User: The target is a bacterial nuclear transport factor 2 family protein.

Target sequence: MRPTVETLIKQAYTAFNNRDIDAVLMLMTPDVHWPNGWEGGYVEGHDDVRAYWTRQWKELDPYVQPISIHQREDEKIVVNVRQQVKDKHGKPLFNGMVKHIYTIESGLIKSMEIEY

Starting minibinder: MNIPLVEEMSEEDFKEVVKETMEFLKKSKDLAKTFNFTYDYLKEYVKENGLDLTDDEIKDAAAFVLYSVRLAMAA

Modelled complex:
Amino acid sequence: MRPTVETLIKQAYTAFNNRDIDAVLMLMTPDVHWPNGWEGGYVEGHDDVRAYWTRQWKELDPYVQPISIHQREDEKIVVNVRQQVKDKHGKPLFNGMVKHIYTIESGLIKSMEIEY
Amino acid sequence: MNIPLVEEMSEEDFKEVVKETMEFLKKSKDLAKTFNFTYDYLKEYVKENGLDLTDDEIKDAAAFVLYSVRLAMAA
């Protein structure tokens, strides 16, 4: 895995956790394919990702911590993530491990998939 | 919070219904259909394991599983 890809992925989590939507979107292709797990389905492109996160963050306060990052033999990037979610009042709702699987295109995030 | 069916399930069985529910949600893209899938899964689990649980208790567990999946995917 190239160091620039690892840096890209880490920057995405930092920006997400800081609620810096613009910073995360700059790391994604214009036609990014992103899971909408909170509501079901997927969102496509920057405008839809922004709208989705805006809706999600009205109800939830997620924190996504990358624990390990490795490249799979099909070149996809697998991130083991500690996902911690609180409600807007600070009540813990979820704390667990998930996998985020990224496809990189032209040095940017093209898609992500979540596995349990 | 006390969810009797979840407490009856082994950790392995619970992880499996969470995984199956997540995969169904990814394909169906529909929360209501996914709830029904998870409810049907757990109803069959209760029957197969001879558990003595009410329909409301099974529905509570299905809601908890779906909620857990949605929280796990809130990224």

All structures and outcomes here come from computation, not from measurements of binding. What happens with K29P, R70N and A74L in the binder?

Reply: Predicted affinity decreases sharply. In the starting design, loop residue Lys29 rests on the target's Gly41 and Tyr42, Arg70 in helix 4 hydrogen-bonds to the target's Trp38 backbone, and Ala74 in the tail meets its Gln56 and Gln83. The variant has no reliable placement, so the cause is unclear.

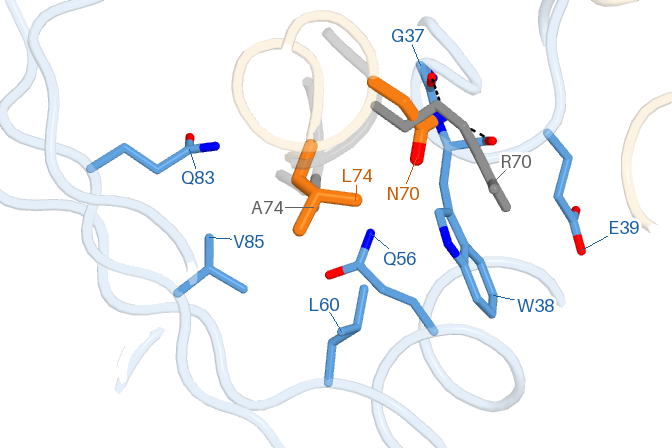
A74L and R70N near Trp38, Gln56 and Gln83, with old side chains gray, new ones orange and target residues blue. In every panel, a dashed line is a polar contact in that particular model; only those that persist from model to model count as bonds in the text.

User: What about K15H and A72Q?

Reply: This pair is predicted to diminish binding. His15 in helix 2 keeps lysine's contact with the target's Tyr116 and adds a hydrogen bond. Gln72 in helix 4 reaches beyond the target's Phe94 to Val98 and Tyr116. Added contacts don't explain the decline, though a polar amide may suit that hydrophobic patch poorly.

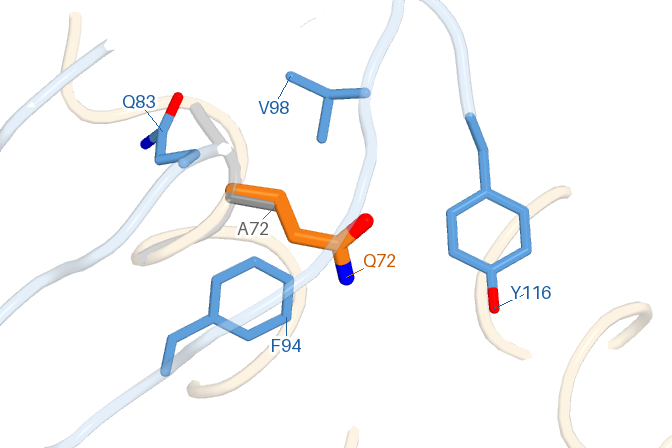
A72Q beside the target's Phe94, Val98 and Tyr116.

User: And L71F with A72S?

Reply: The variant is predicted to bind more weakly. Leu71 in helix 4 nestles among the target's Trp38, Leu60, Val85, Leu93 and Phe94. Phenylalanine keeps those partners, and Ser72 still touches Phe94. A rigid ring or a hydroxyl may fit less comfortably here, but the contacts don't settle it.

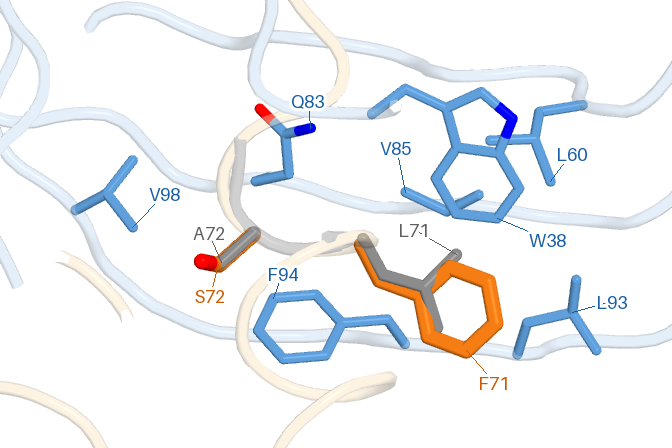
L71F and A72S with the target's Trp38, Leu60 and Phe94.

User: How do L31N, L71Y and M73Y fare?

Reply: Predicted affinity drops steeply, and no dependable binding arrangement emerges. Besides Leu71, the variant replaces Leu31 in helix 3, which lay against the target's Glu39, and Met73 in helix 4, which touched its Gly37 and Ile114. Two bulky tyrosines might crowd the interface.

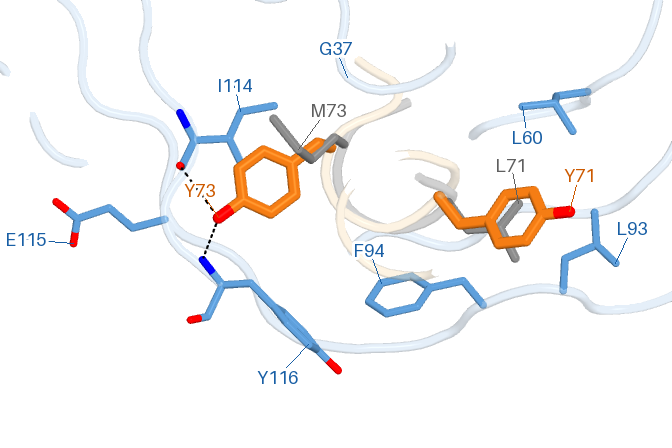
L71Y and M73Y near the target's Gly37, Phe94 and Ile114.

User: What do L25E and M73S do?

Reply: Predicted affinity decreases. Leu25 in helix 2 only grazed the target, whereas glutamate hydrogen-bonds to the target's Gly41 backbone. Ser73 keeps methionine's contact with the target's Gly37 but no longer reaches Ile114, a hydrophobic loss that may outweigh the new bond.

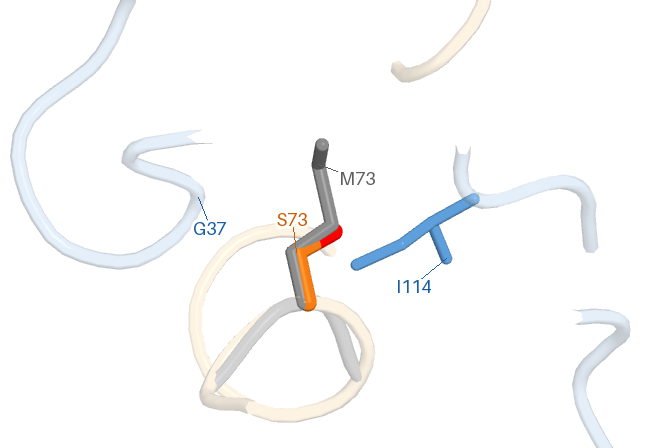
M73S beside the target's Gly37 and Ile114.

User: Suppose we make M22I, K26Y and A75L.

Reply: Together they are predicted to diminish binding. In helix 2, Met22 spanned the target's Ile114, Glu115 and Tyr116, while isoleucine reaches only Tyr116. Tyr26 gives up lysine's salt bridge to the target's Glu113 and hydrogen bond to the Ile114 backbone, settling around Gly41 instead. Terminal Leu75 gains hydrophobic target partners, including Phe16 and Val64, but loses a backbone hydrogen bond to Trp53. The gains apparently don't cover the losses.

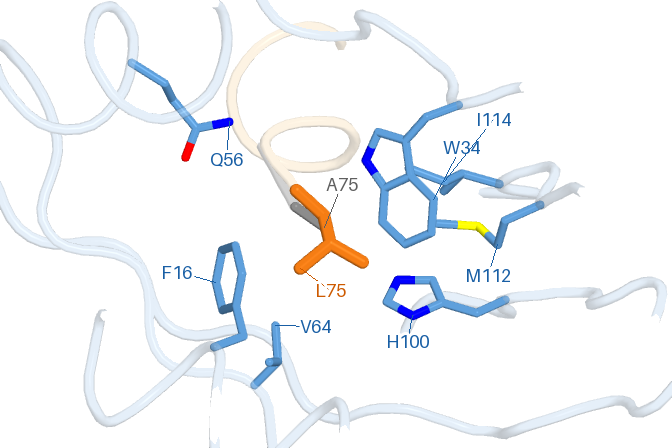
A75L among the target's Phe16, Trp34, Val64 and His100.

User: What about K26R and A74D?

Reply: The variant is predicted to bind far more weakly, with no trustworthy placement. Arginine preserves the positive charge at position 26, while aspartate puts a negative one where Ala74 met the target's Gln56 and Gln83. Burying that charge could be costly, though neither replacement is tested alone.

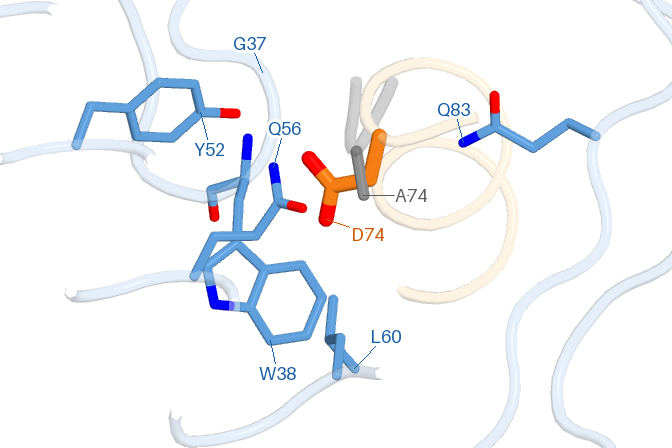
A74D near the target's Gln56 and Gln83, with the variant overlaid on the earlier design's pose.

User: And Y67W, A72V and A74L?

Reply: Predicted affinity decreases greatly. In helix 4, Trp67 keeps tyrosine's contact with the target's Trp38 and adds Leu93, while Val72 extends to the target's Val98 and Tyr116. Leu74 now touches the target's Trp38 and Leu60, exactly the partners that the binder's Leu71 loses. The larger side chains may be displacing a well-seated leucine.

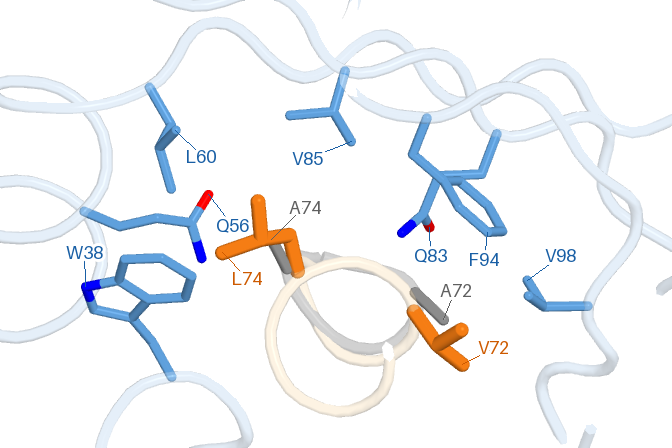
A74L and A72V with the target's Trp38, Leu60 and Phe94.

User: How about R70I with A72K?

Reply: These are predicted to diminish binding severely. Ile70 still touches the target's Trp38 but cannot make arginine's hydrogen bond to its backbone, and the binder's Tyr67 loses Trp38 too. Lys72 brings a charge to the target's Phe94 and Val98. Both changes are plausible liabilities.

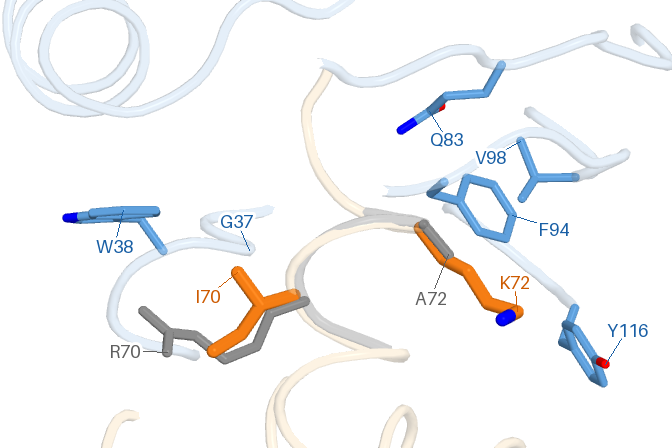
A72K and R70I near the target's Trp38, Phe94 and Val98.

User: What happens with L31F, F35H and S68T?

Reply: Predicted affinity increases, and this variant replaces the start as the working design. Phe31 lies against the target's Glu39, as leucine did. In helix 4, Ser68 only brushed the target's Phe94, whereas threonine sits against it, perhaps thanks to its extra methyl group. Position 35 in helix 3 has no lasting target contact either way. The credit can't be divided among the three.

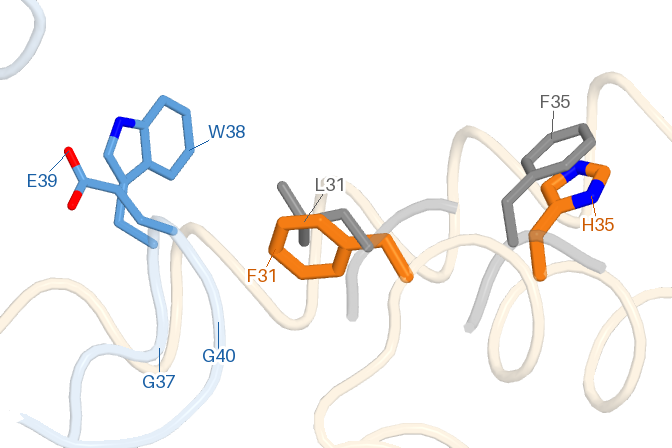
L31F and F35H, shown with the target's Trp38, Glu39 and Gly40.

User: And K29F with E48K on that background?

Reply: The pair is predicted to boost binding, so both join the working design. Phe29 retains lysine's contacts with the target's Gly41 and Tyr42 and adds Gly40. Glycines leave backbone exposed, which a flat ring can cover well. Position 48 in helix 3 makes no persistent target contact before or after, although its charge reversal could matter indirectly.

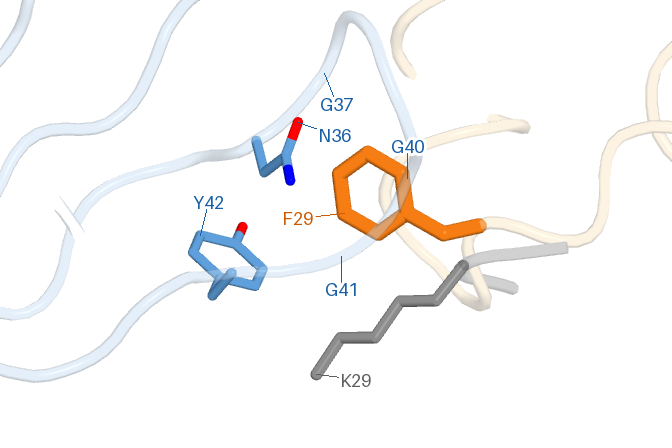
K29F beside the target's Gly40, Gly41 and Tyr42.

User: What do K26R and F29Y do?

Reply: This variant is predicted to bind more weakly than the working design. Arg26 maintains the salt bridge with the target's Glu113 but loses lysine's hydrogen bond to the Ile114 backbone. Tyr29 keeps the target's Gly41 and Tyr42 but loses Gly40. Even conservative replacements seem to disturb the fit.

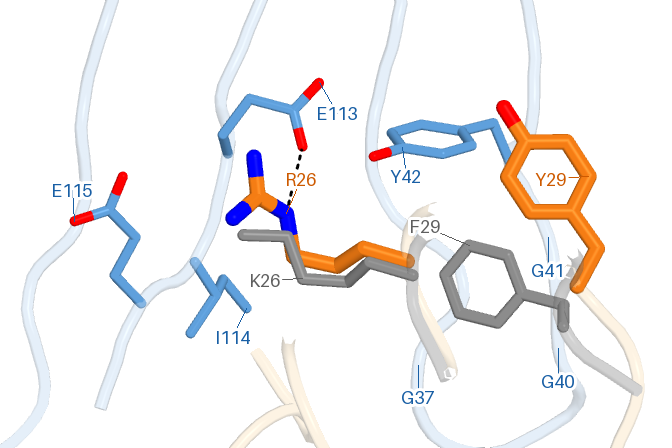
F29Y and K26R with the target's Gly40, Tyr42, Glu113 and Ile114.

User: What about E23Q and F31Q?

Reply: Predicted affinity decreases. Position 23 in helix 2 loses a marginal contact with the target's Glu115. Phe31 covered the target's Glu39 and Gly40; glutamine instead hydrogen-bonds to the Trp38 backbone, and the binder's Phe29 slips off Gly40. Covering this stretch may be worth more than the added bond.

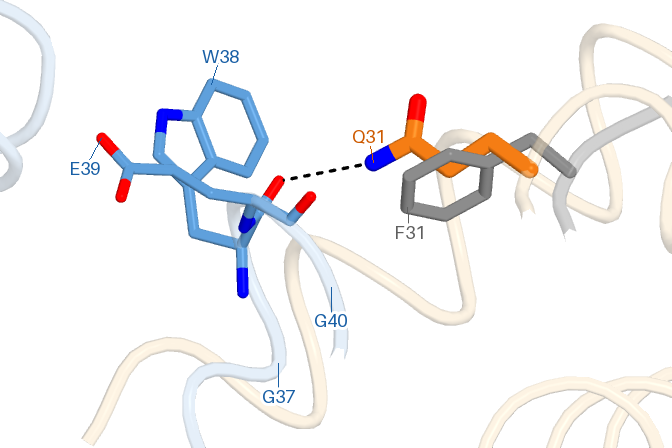
F31Q near the target's Trp38, Glu39 and Gly40.

User: And F29L with F31W?

Reply: They are predicted to diminish binding. Leu29 touches only the target's Tyr42, leaving both glycines. Trp31 retains the target's Glu39 and Gly40 and adds a hydrogen bond to the Glu39 backbone. The missing ring at 29 is the likelier cause, though tryptophan's bulk may contribute.

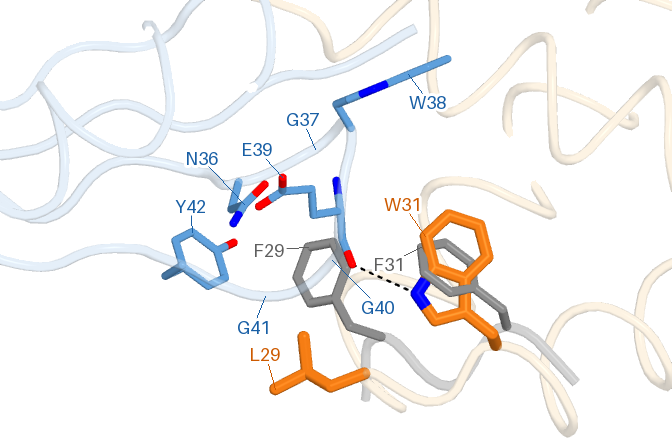
F31W and F29L along the target's Glu39, Gly40, Gly41 and Tyr42.

User: How do E23A, Y67E and R70H fare?

Reply: Predicted affinity falls a long way. Ala23 loses the faint contact with the target's Glu115. Glu67 abandons the target's Trp38, and His70 touches it without arginine's hydrogen bond. The binder's Leu71 also loses Trp38, while both Phe29 and Phe31 leave the target's Gly40, suggesting that the grip on this whole stretch loosens.

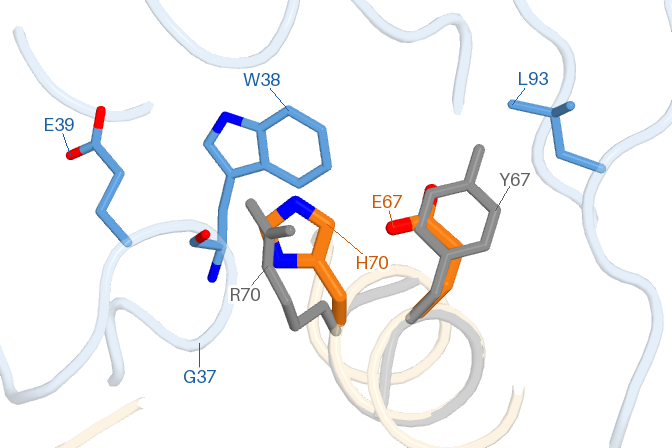
R70H and Y67E around the target's Trp38 and Glu39.

User: What about L71I and M73V?

Reply: The variant is predicted to bind much more weakly. Ile71 keeps the target's Val85, Leu93 and Phe94 but loses Trp38 and Leu60. Val73 retains methionine's partners, although the binder's Met22 loses the target's Ile114. Both new side chains branch close to the backbone, which may spoil the fit and strain the helix.

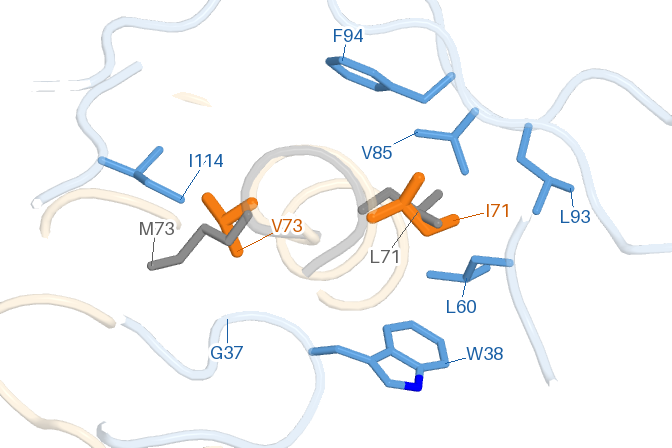
L71I and M73V among the target's Trp38, Leu60, Phe94 and Ile114.

User: Which design comes out best, and what does this target want?

Reply: The best predicted binder carries K29F, L31F, F35H, E48K and S68T, and its modelled interface is confident.

Final sequence: MNIPLVEEMSEEDFKEVVKETMEFLKKSFDFAKTHNFTYDYLKEYVKKNGLDLTDDEIKDAAAFVLYTVRLAMAA

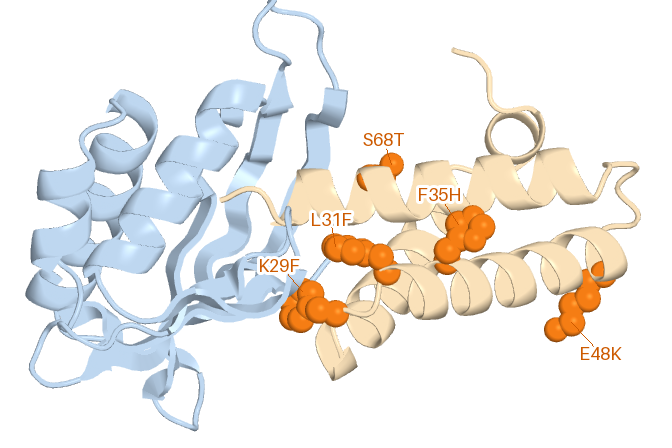
The final complex, with the target pale blue, the binder pale orange and side chains that differ from the start as orange spheres.

Because the replacements came in groups, preferences at single positions are inferences. In helix 4, the predictions favor Leu71 in the target's hydrophobic cluster, Tyr67 and hydrogen-bonding Arg70 against the target's Trp38, Thr68 against its Phe94, and long, flexible Met73 against its Ile114. Small alanines suit 72, 74 and 75, where the binder's backbone hydrogen-bonds to the target's Gln83, Trp34 and Trp53.

Elsewhere, they favor phenylalanines at 29 and 31 over the target's Glu39 to Tyr42, Met22 along its Ile114 to Tyr116, and Lys26 engaging both its Glu113 and its Ile114 backbone. They disfavor bulk or charge at 72 and 74, rings or early branching at 71, and giving up contact with the target's Trp38 or Gly40.